The binder covers a surface of the malonate decarboxylase acyl carrier protein from Pseudomonadota that is built mostly of β-strands, together with neighbouring loops and the amino terminus. Acidic and uncharged polar side chains lie here among hydrophobic ones and a few positive charges. The binder is a nanobody of 123 residues, whose framework supports three binding loops, CDR1, CDR2 and CDR3.

Target sequence: MEILEFEFKAGAPATQRCLVGCVGSGDLEVLMEPNVDGVLSVQVTTSVDGSEARWQNLFERMFAESLYPAMKLEINDFGATPGVVRLRIEQGLEEMGHA

Starting binder: EVQLVESGGGVVQPGGSLRLSCAASGFTDSFGTMYWYRQAAGIERELIAAISATGRTMYVDSVKGRFTISRDNSENTMYLQMNSLRAEDTGLYYCARSSFSSGPGRGGKSYIWGQGTLVTVSS

The two are predicted to dock like this:
């Protein structure tokens, strides 16, 4: 079990909080919150040791491809695939009106 | 005004059990992951267990199967049930919680820490 932290540049702050991936998803929970500091801050608590490079690569590909709202992401990972991680973040953005 | 207060530490024999509590106050919501850390003398604090807002749990290998983390969101309290205690479990046990800033002008991630509760396992 590890805690990993990342930071990326972002656009305008998100406007509300949301929690995605709780009941029924199994592999991932994401708490998403506005960040008035104008950055995208990510904390991952993962059950999978030695995965920092995978998370770094995933987030670089996601956040370099599109400018996301400034947010704080608290991620609890129980073995999610990169596709599920992306899906849950996009799901949260859609619920917050940032799709 | 946000606070975490640990309790339940004490002296036990090897093979014994203790139940630690972490009471949280001053938080505006029940969201956020809570953690247990421990610190032996001369060593950095080490993460030992985590529990998500929905009650999902993670453990480091050294405590898995012996320790159980749980939370009661209605009481804003987290617990650590410690069984089959060993001398190497001796240390100061801290609870921590992710603090999400609510409202404009607050930035960054921060952790809220308790003061710790001492667990001594001695023969």
């Amino acid at each position: 079990m590890e805690i990993l932290e990342f930071e990326f540049k972002a656009g305008a702050p998100a406007t509300q909080r949301c929690l995605v991936g709780c009941v029924g998803s199994g592999d991932l929970e994401v708490l998403m919150e506005p960040n008035v500091d104008g950055v995208l801050s990510v904390q991952v608590t993962t059950s999978v040791d030695g995965s920092e490079a995978r998370w770094q690569n995933l987030f670089e590909r996601m956040f370099a491809e599109s400018l996301y709202p400034a947010m704080k992401l608290e991620i609890n990972d129980f073995g999610a695939t990169p596709g599920v991680v992306r899906l849950r973040i996009e799901q949260g953005l859609e619920e917050m009106g940032h799709a | 005004e946000v606070q975490l207060v640990e309790s339940g530490g004490g002296v036990v024999q090897p093979g014994g059990s203790l139940r630690l509590s972490c009471a949280a106050s001053g938080f505006t919501d029940s969201f956020g992951t809570m953690y247990w850390y421990r610190q032996a003398a001369g060593i950095e604090r080490e993460l030992i267990a985590a529990i998500s807002a929905t009650g999902r749990t993670m453990y480091v290998d050294s405590v898995k199967g012996r320790f159980t983390i749980s939370r009661d969101n209605s009481e804003n309290t987290m617990y650590l049930q410690m069984n089959s205690l060993r001398a190497e479990d001796t240390g100061l046990y801290y609870c921590a919680r992710s603090s999400f800033s609510s409202g404009p002008g607050r930035g960054g991630k921060s952790y809220i820490w308790g003061q710790g509760t001492l667990v001594t396992v001695s023969s």

All structures and binding outcomes here are computed, not measured in the lab. Each step changes the current lead, the best design so far, and is judged against it. Every change is in the binder, and residues are numbered sequentially along each chain, not by an antibody scheme.

## Step 1: G32K, Y35N, R56Y

The G32K, Y35N, R56Y form is predicted to perform far worse against the target than the starting design. In the start, Y35 of CDR1 lies against target I3 and T45 and hydrogen-bonds to Q43 and T45. Binder G32 grazes target L31 and E74, and R56 in CDR2 rests on target F78. The variant cannot be placed reliably, so its contacts are unknown. Losing the tyrosine's ring and reach is one plausible cause, and the start remains the lead.

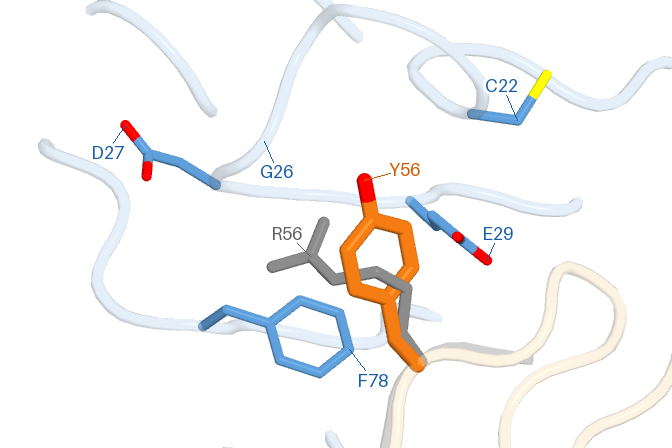
R56Y laid onto the earlier pose near target D27, E29 and F78, with the old side chain gray, the new one orange and target residues blue. Only one of the repeated predictions is pictured each time, with dashes for its possible hydrogen bonds; the text goes by what most predictions agree on, which may be fewer bonds.

## Step 2: A53S, T57A, G105R

With A53S, T57A and G105R, binding is expected to increase greatly. In CDR2, position 53 keeps a light contact with target E29 and now brushes L19, while position 57 still skims target F78. In CDR3, R105 just reaches target E5, where glycine had no steady partner, and framework V60 gains packing against target M1. An added positive charge may suit this acidic surface, but such modest contacts do not explain so large a gain. All three changes are carried forward in the new lead.

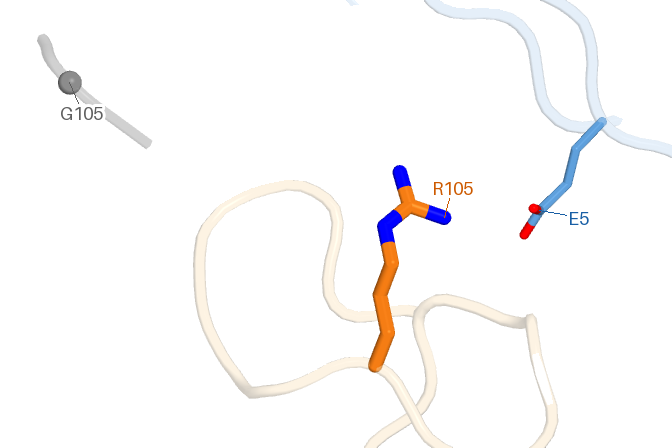
G105R beside target E5, with the old binder laid onto the new pose.

## Step 3: F31H, F100H

As a variant of the current lead, F31H with F100H is a much weaker predicted binder. F31 in CDR1 leans on target R17. F100 in CDR3 lies across target Q43, K72, L73 and E74, and its backbone hydrogen-bonds to K72. Histidine is smaller and more polar, and probably covers such surfaces less well. The variant yields no trustworthy pose, and neither change is kept.

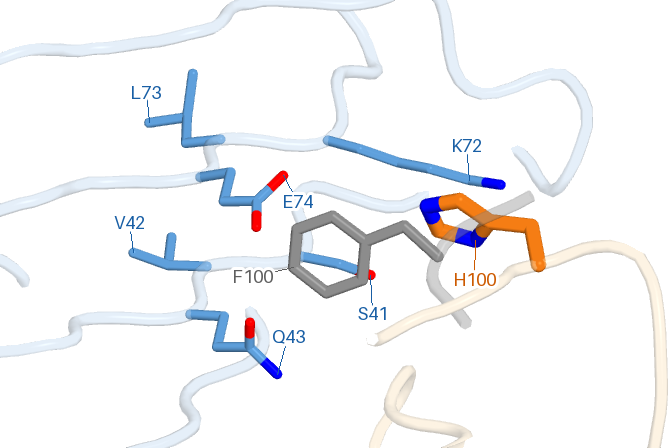
F100H laid onto the earlier pose among target Q43, K72, L73 and E74.

## Step 4: T33V, S99N, Y111L

When T33V, S99N and Y111L are introduced, the modelled complex is far weaker. T33 in CDR1 hydrogen-bonds to target N76 and, through its backbone, to E74, whereas valine merely rests against both. In CDR3, position 99 has no steady contact in either form, and L111 trades the tyrosine's packing on target I3 for glancing contact with I3 and Q43. Valine has threonine's shape without its hydroxyl, so unsatisfied polar partners may contribute to the loss. The lead stands.

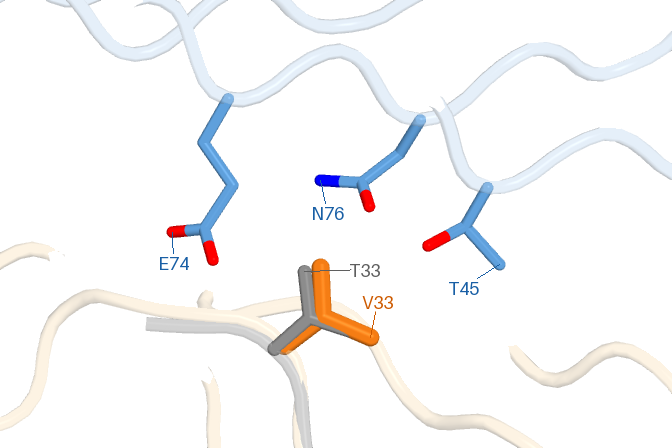
T33V with target T45, E74 and N76.

## Step 5: Y35R, R56Y, S110Y

Together, Y35R, R56Y and S110Y seem to diminish predicted affinity sharply. In the lead, Y35 combines packing on target I3 with hydrogen bonds to Q43 and T45, R56 forms a salt bridge with target D27, and S110 only brushes target E5. Arginine at 35 puts a flexible, charged chain in place of a ring, probably a poor match for that isoleucine. No dependable pose is available to check this, and the changes are dropped.

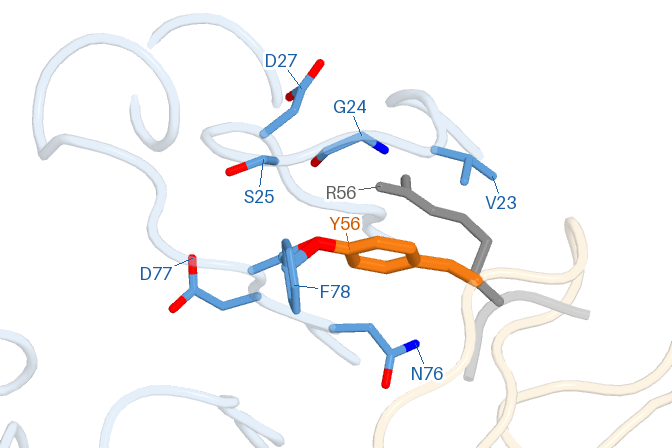
R56Y near target V23, D27, D77 and F78.

## Step 6: R56M, S101Y, Y111T

With R56M, S101Y and Y111T applied, predicted binding is roughly maintained. M56 gives up the salt bridge to target D27 but keeps F78 and spreads over C22, V23 and E29. In CDR3, Y101 packs against and hydrogen-bonds to target E33, where serine only grazed K72, while T111 loses hold of target I3. Gains may offset losses, but in this combination neither R56 nor Y111 is indispensable. The lead is unchanged.

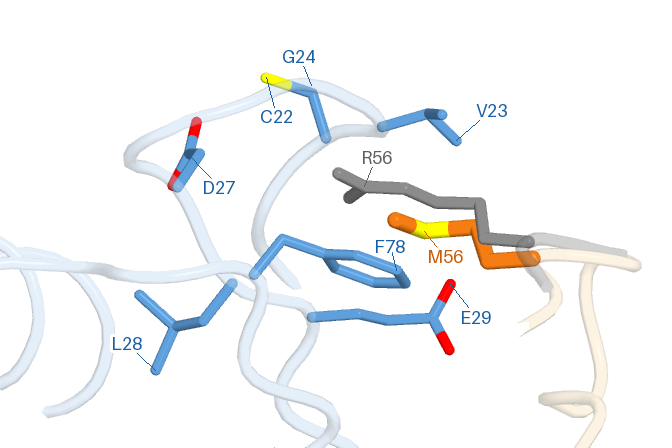
R56M among target C22, V23, D27, E29 and F78.

## Step 7: S52P, R56S, F100N

The S52P, R56S, F100N form performs far worse than the current lead in the predictions. S52 in CDR2 hydrogen-bonds to target E29 and sits against N76; proline lacks the hydroxyl and constrains the backbone. Serine at 56 cannot form the salt bridge to target D27, and asparagine at 100 lacks the broad ring that covers target Q43 and K72. Any of these could matter, as the variant has no reliable placement. None is retained.

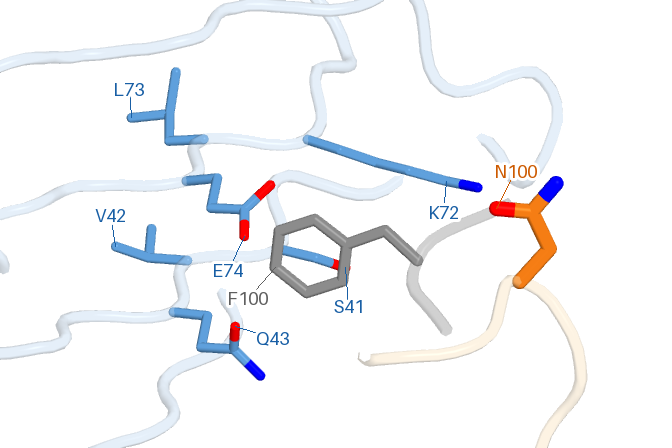
F100N laid onto the earlier pose near target Q43, K72, L73 and E74.

## Step 8: T33V, M58N, R106G

Once T33V, M58N and R106G are made, binding is expected to fall steeply. M58 in CDR2 nestles among target M1, T45, T46, S47, N76 and F78, a space that short, polar asparagine probably fills poorly. T33V again removes a hydroxyl beside target E74 and N76, while R106 in CDR3 has no steady contact to lose. The first two changes are the likelier causes, though the variant's pose is uncertain. The lead stays.

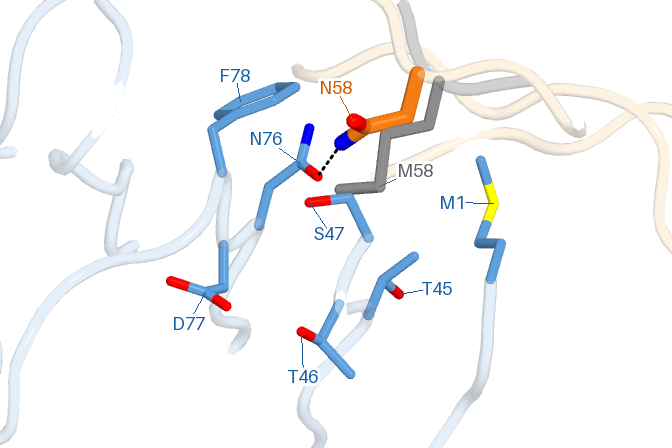
M58N surrounded by target M1, T45, S47, N76 and F78.

## Step 9: T54K, R56W, S110R

The variant with T54K, R56W and S110R is computed to be a much weaker binder. In the lead, T54 of CDR2 touches and hydrogen-bonds to target E29, R56 pairs with target D27, and S110 lies at the edge of target E5. Lysine and arginine might seem suited to the nearby glutamates, yet no convincing complex emerges. The long lysine and rigid tryptophan may be hard to fit together in CDR2. The set is discarded.

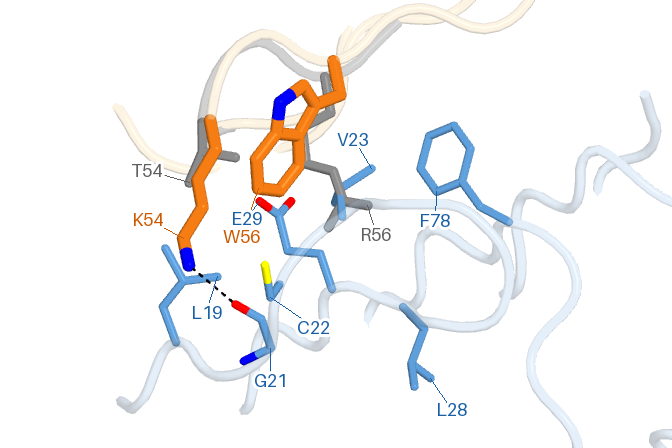
R56W and T54K with target L19, C22, V23, E29 and F78.

## Step 10: K109Y, Y111I

When K109Y and Y111I are introduced into CDR3, the predicted complex is weaker. K109 only skims target E5, whereas Y109 lies against target Q43 and K72 and hydrogen-bonds to the backbone of L73. I111 loses the tyrosine's contact with target I3. The new ring at 109 uses a patch that binder F100 already occupies in the lead, so its contacts may add little, although the cause of the decline is unclear. The lead holds.

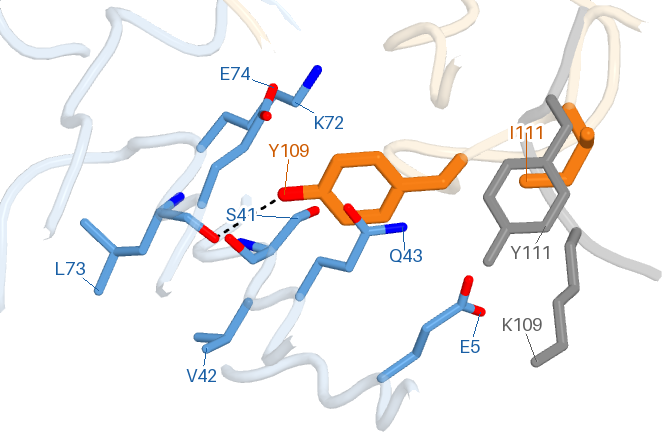
K109Y and Y111I near target E5, Q43, K72 and L73, with the old binder laid onto the new pose.

## Step 11: S52K, R56I, G108I

S52K, R56I and G108I appear to lower computed affinity greatly. A long lysine replaces the small serine beside target E29 and N76, and isoleucine at 56 removes the charge that pairs with target D27. G108, in light contact with target E5, gives way to a branched residue that may restrict CDR3. Crowding at 52 is a reasonable inference, but there is no credible pose to confirm it. These changes are left behind.

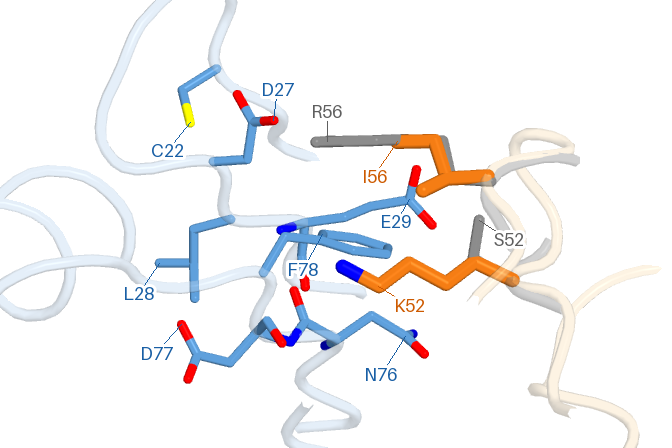
S52K and R56I laid onto the earlier pose near target D27, E29, N76 and F78.

## Step 12: T33V, S52T

With T33V and S52T applied, binding is predicted to be greatly reduced. Both look conservative, but both alter hydrogen-bonding residues: T33 engages target E74 and N76, and S52 engages target E29. Valine removes a hydroxyl, while threonine keeps one and adds a methyl group. The variant cannot be positioned with confidence, and the lead is retained. T33V has now appeared in three large losses, which casts suspicion on it without isolating it.

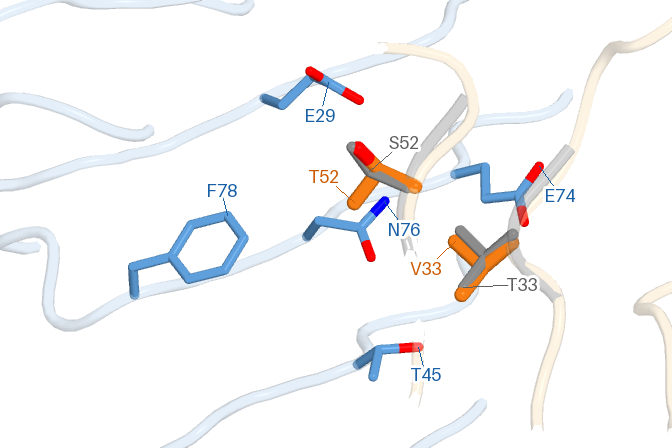
T33V and S52T laid onto the earlier pose beside target E29, E74 and N76.

## Step 13: G107S, Y111L

The G107S, Y111L form is predicted to perform better than the current lead. Position 107 in CDR3 has no steady target contact before or after, and L111 only brushes target I3 and Q43, where tyrosine packed against I3. The visible gains lie in CDR2, where R56 now hydrogen-bonds to the backbone of target G26 and rests on E29. A small shift in how the binder sits may be responsible. This variant becomes the lead, and it suggests that Y111L alone does not account for the loss in step 4.

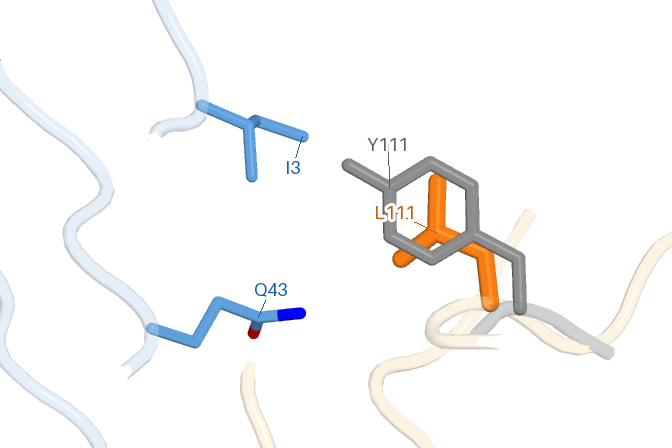
Y111L beside target I3 and Q43.

## Step 14: Y59R, F100Y

With Y59R and F100Y, binding is expected to decrease greatly relative to the new lead. Position 59 in CDR2 grazes target M1 in both forms. F100 lies across target S41, V42, Q43, K72 and L73, but Y100 keeps only the packing on K72 and loses the backbone hydrogen bond to it. Binder R56 also loses its bond to target G26. The contacts point to a site with little tolerance for an added hydroxyl, though Y59R may contribute. Neither change is adopted.

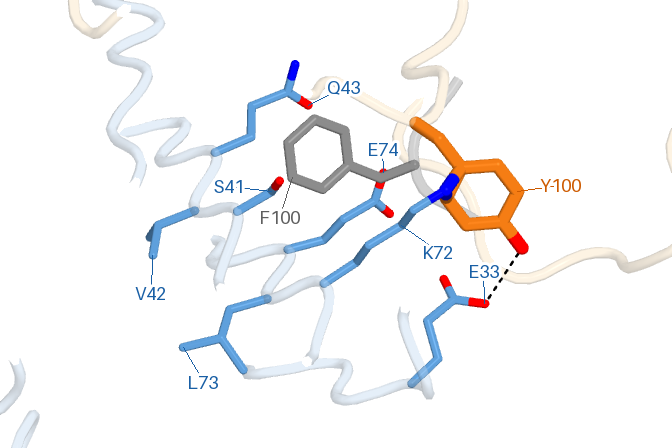
F100Y among target S41, V42, Q43, K72 and L73.

## Step 15: T54M, S98K

As a variant of the current lead, T54M with S98K is a weaker predicted binder. M54 extends to target L19 and G21 and hydrogen-bonds to E29 through its backbone. S98 in CDR3 bonds to both target Q43 and E74, whereas K98 holds only Q43, despite its positive charge. Binder T33 also loses a hydrogen bond to E74, and R56 loses contacts with target G26 and E29. Disruption around E74 may outweigh the added packing, and the lead stands.

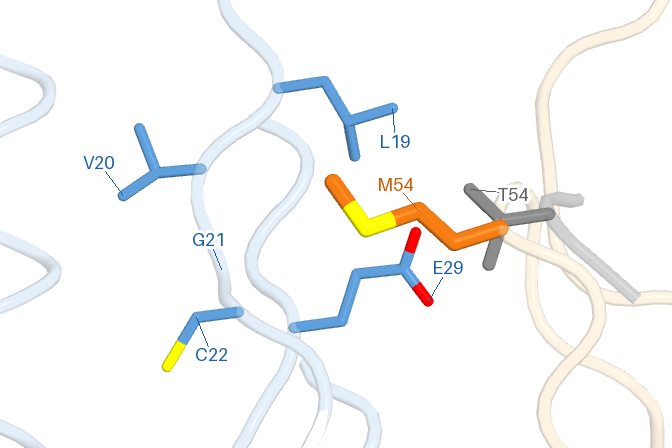
T54M with target L19, G21 and E29.

## Step 16: Y35K, S98D

When Y35K and S98D are introduced, the modelled complex is much weaker. Both original residues hydrogen-bond to target Q43. Lysine at 35 lacks the ring that lies on target I3 and T45, and aspartate at 98 would bring a negative charge close to target E74. Lost packing and repulsion are both plausible, although the variant's pose is too uncertain to show either. The pair is set aside.

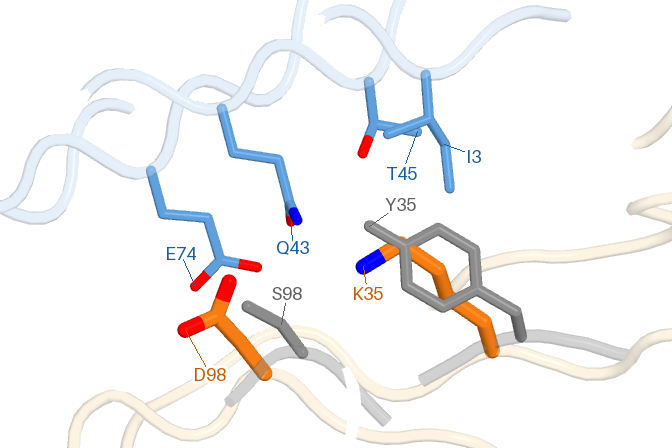
Y35K and S98D with target I3, Q43, T45 and E74.

## Step 17: M58N, R105L

M58N with R105L seems to diminish predicted affinity. N58 still meets target M1, S47 and F78 but loses methionine's packing on T45, T46, N76 and D77. L105 has no steady partner, where arginine lightly touched target D37 and K72. Binder A50 gains contact with target M1, while R56 stops packing on target E29. An underfilled site at 58 would fit both this result and step 8, though the lost charge may also count. The lead is kept.

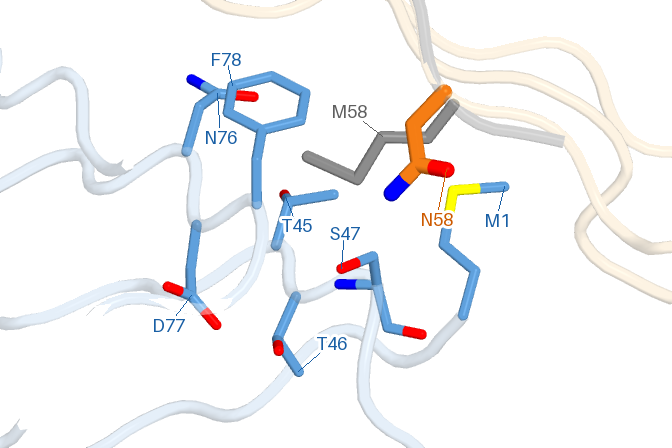
M58N among target M1, T45, T46, S47, N76, D77 and F78.

## Step 18: A57M, M58F

With A57M and M58F applied, computed binding is sharply reduced. A57 only skims target F78, while M58 fits between target M1, the T45 to S47 stretch and the N76 to F78 stretch. Phenylalanine is also hydrophobic, but its rigid ring may not follow that contour as methionine does. Extra bulk at 57 could interfere too, and no reliable pose separates these explanations. Neither change is carried forward.

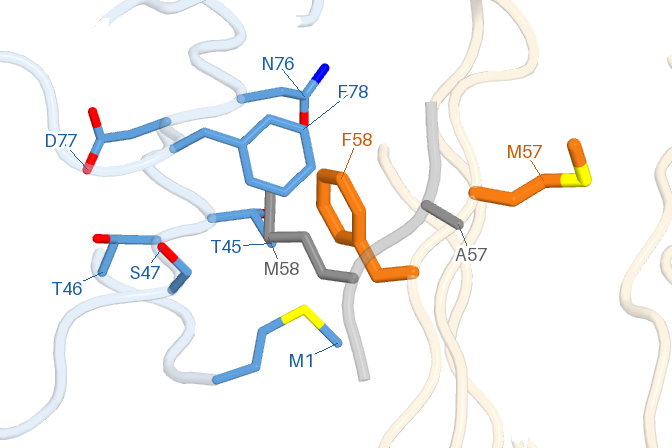
M58F and A57M near target M1, T45, S47, N76 and F78.

## Step 19: S52G, T54L

The S52G, T54L form is predicted to perform on a par with the current lead. G52 loses serine's hydrogen bond to target E29 and makes only faint contact with E29 and N76. L54 spreads over target L19, G21, V23 and E29, and the backbones of binder residues 53 and 54 now hydrogen-bond to E29. Binder F31 and S53 also settle against target L19. New packing and backbone bonds apparently make up for the missing hydroxyls, and the lead is unchanged.

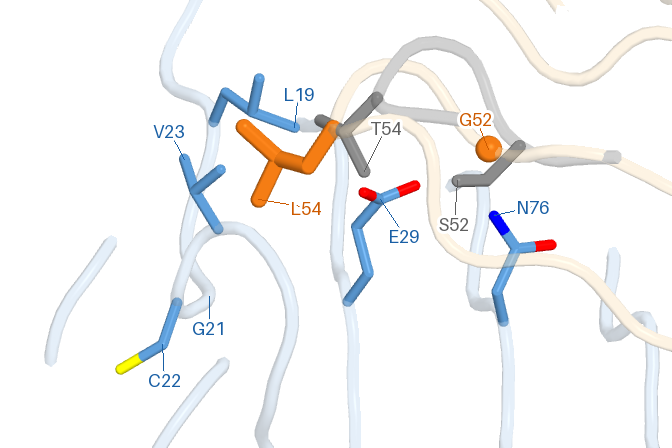
T54L and S52G with target L19, G21, V23, E29 and N76.

## The resulting design

The best design overall is that of step 13, which carries A53S, T57A, G105R, G107S and Y111L. It ranks far above the start in predicted binding, and its interface is modelled with moderate confidence.

Final binder: EVQLVESGGGVVQPGGSLRLSCAASGFTDSFGTMYWYRQAAGIERELIAAISSTGRAMYVDSVKGRFTISRDNSENTMYLQMNSLRAEDTGLYYCARSSFSSGPRRSGKSLIWGQGTLVTVSS

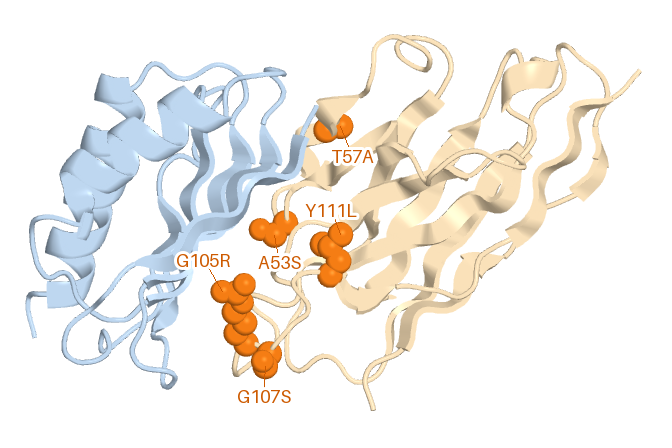
The whole final complex, with the target pale blue, the binder pale orange and the side chains that differ from the start as orange spheres.

The retained changes all lie at the edge of the interface or away from it, and they arrive in groups, so none can be credited individually. They leave the central residues in place, along with outer contacts from binder D29 and F31 to target R17 and from framework L47 to target M1 and I3.

The predictions favor a binder with three large side chains of particular shapes: tyrosine at 35 to cover target I3 and bond to Q43 and T45, flexible methionine at 58 between target M1 and F78, and phenylalanine at 100 across target S41 to Q43, K72 and L73. Alongside them, they favor small hydroxyl residues, T33 and S98, to pair with target Q43, E74 and N76. Target E29 can be served either by S52 and T54 or by backbone bonds with glycine and leucine at those positions. Position 56 suits arginine, and in one combination the similarly flexible methionine.

The predictions disfavor variants that replace Y35, make position 100 more polar, shorten or stiffen M58, remove the hydroxyl of T33, or put a charge at 52, 54 or 98, although each of these is seen only alongside other changes. On this target, they favor preserving close fit and hydrogen bonding in the centre while varying the loop positions around it.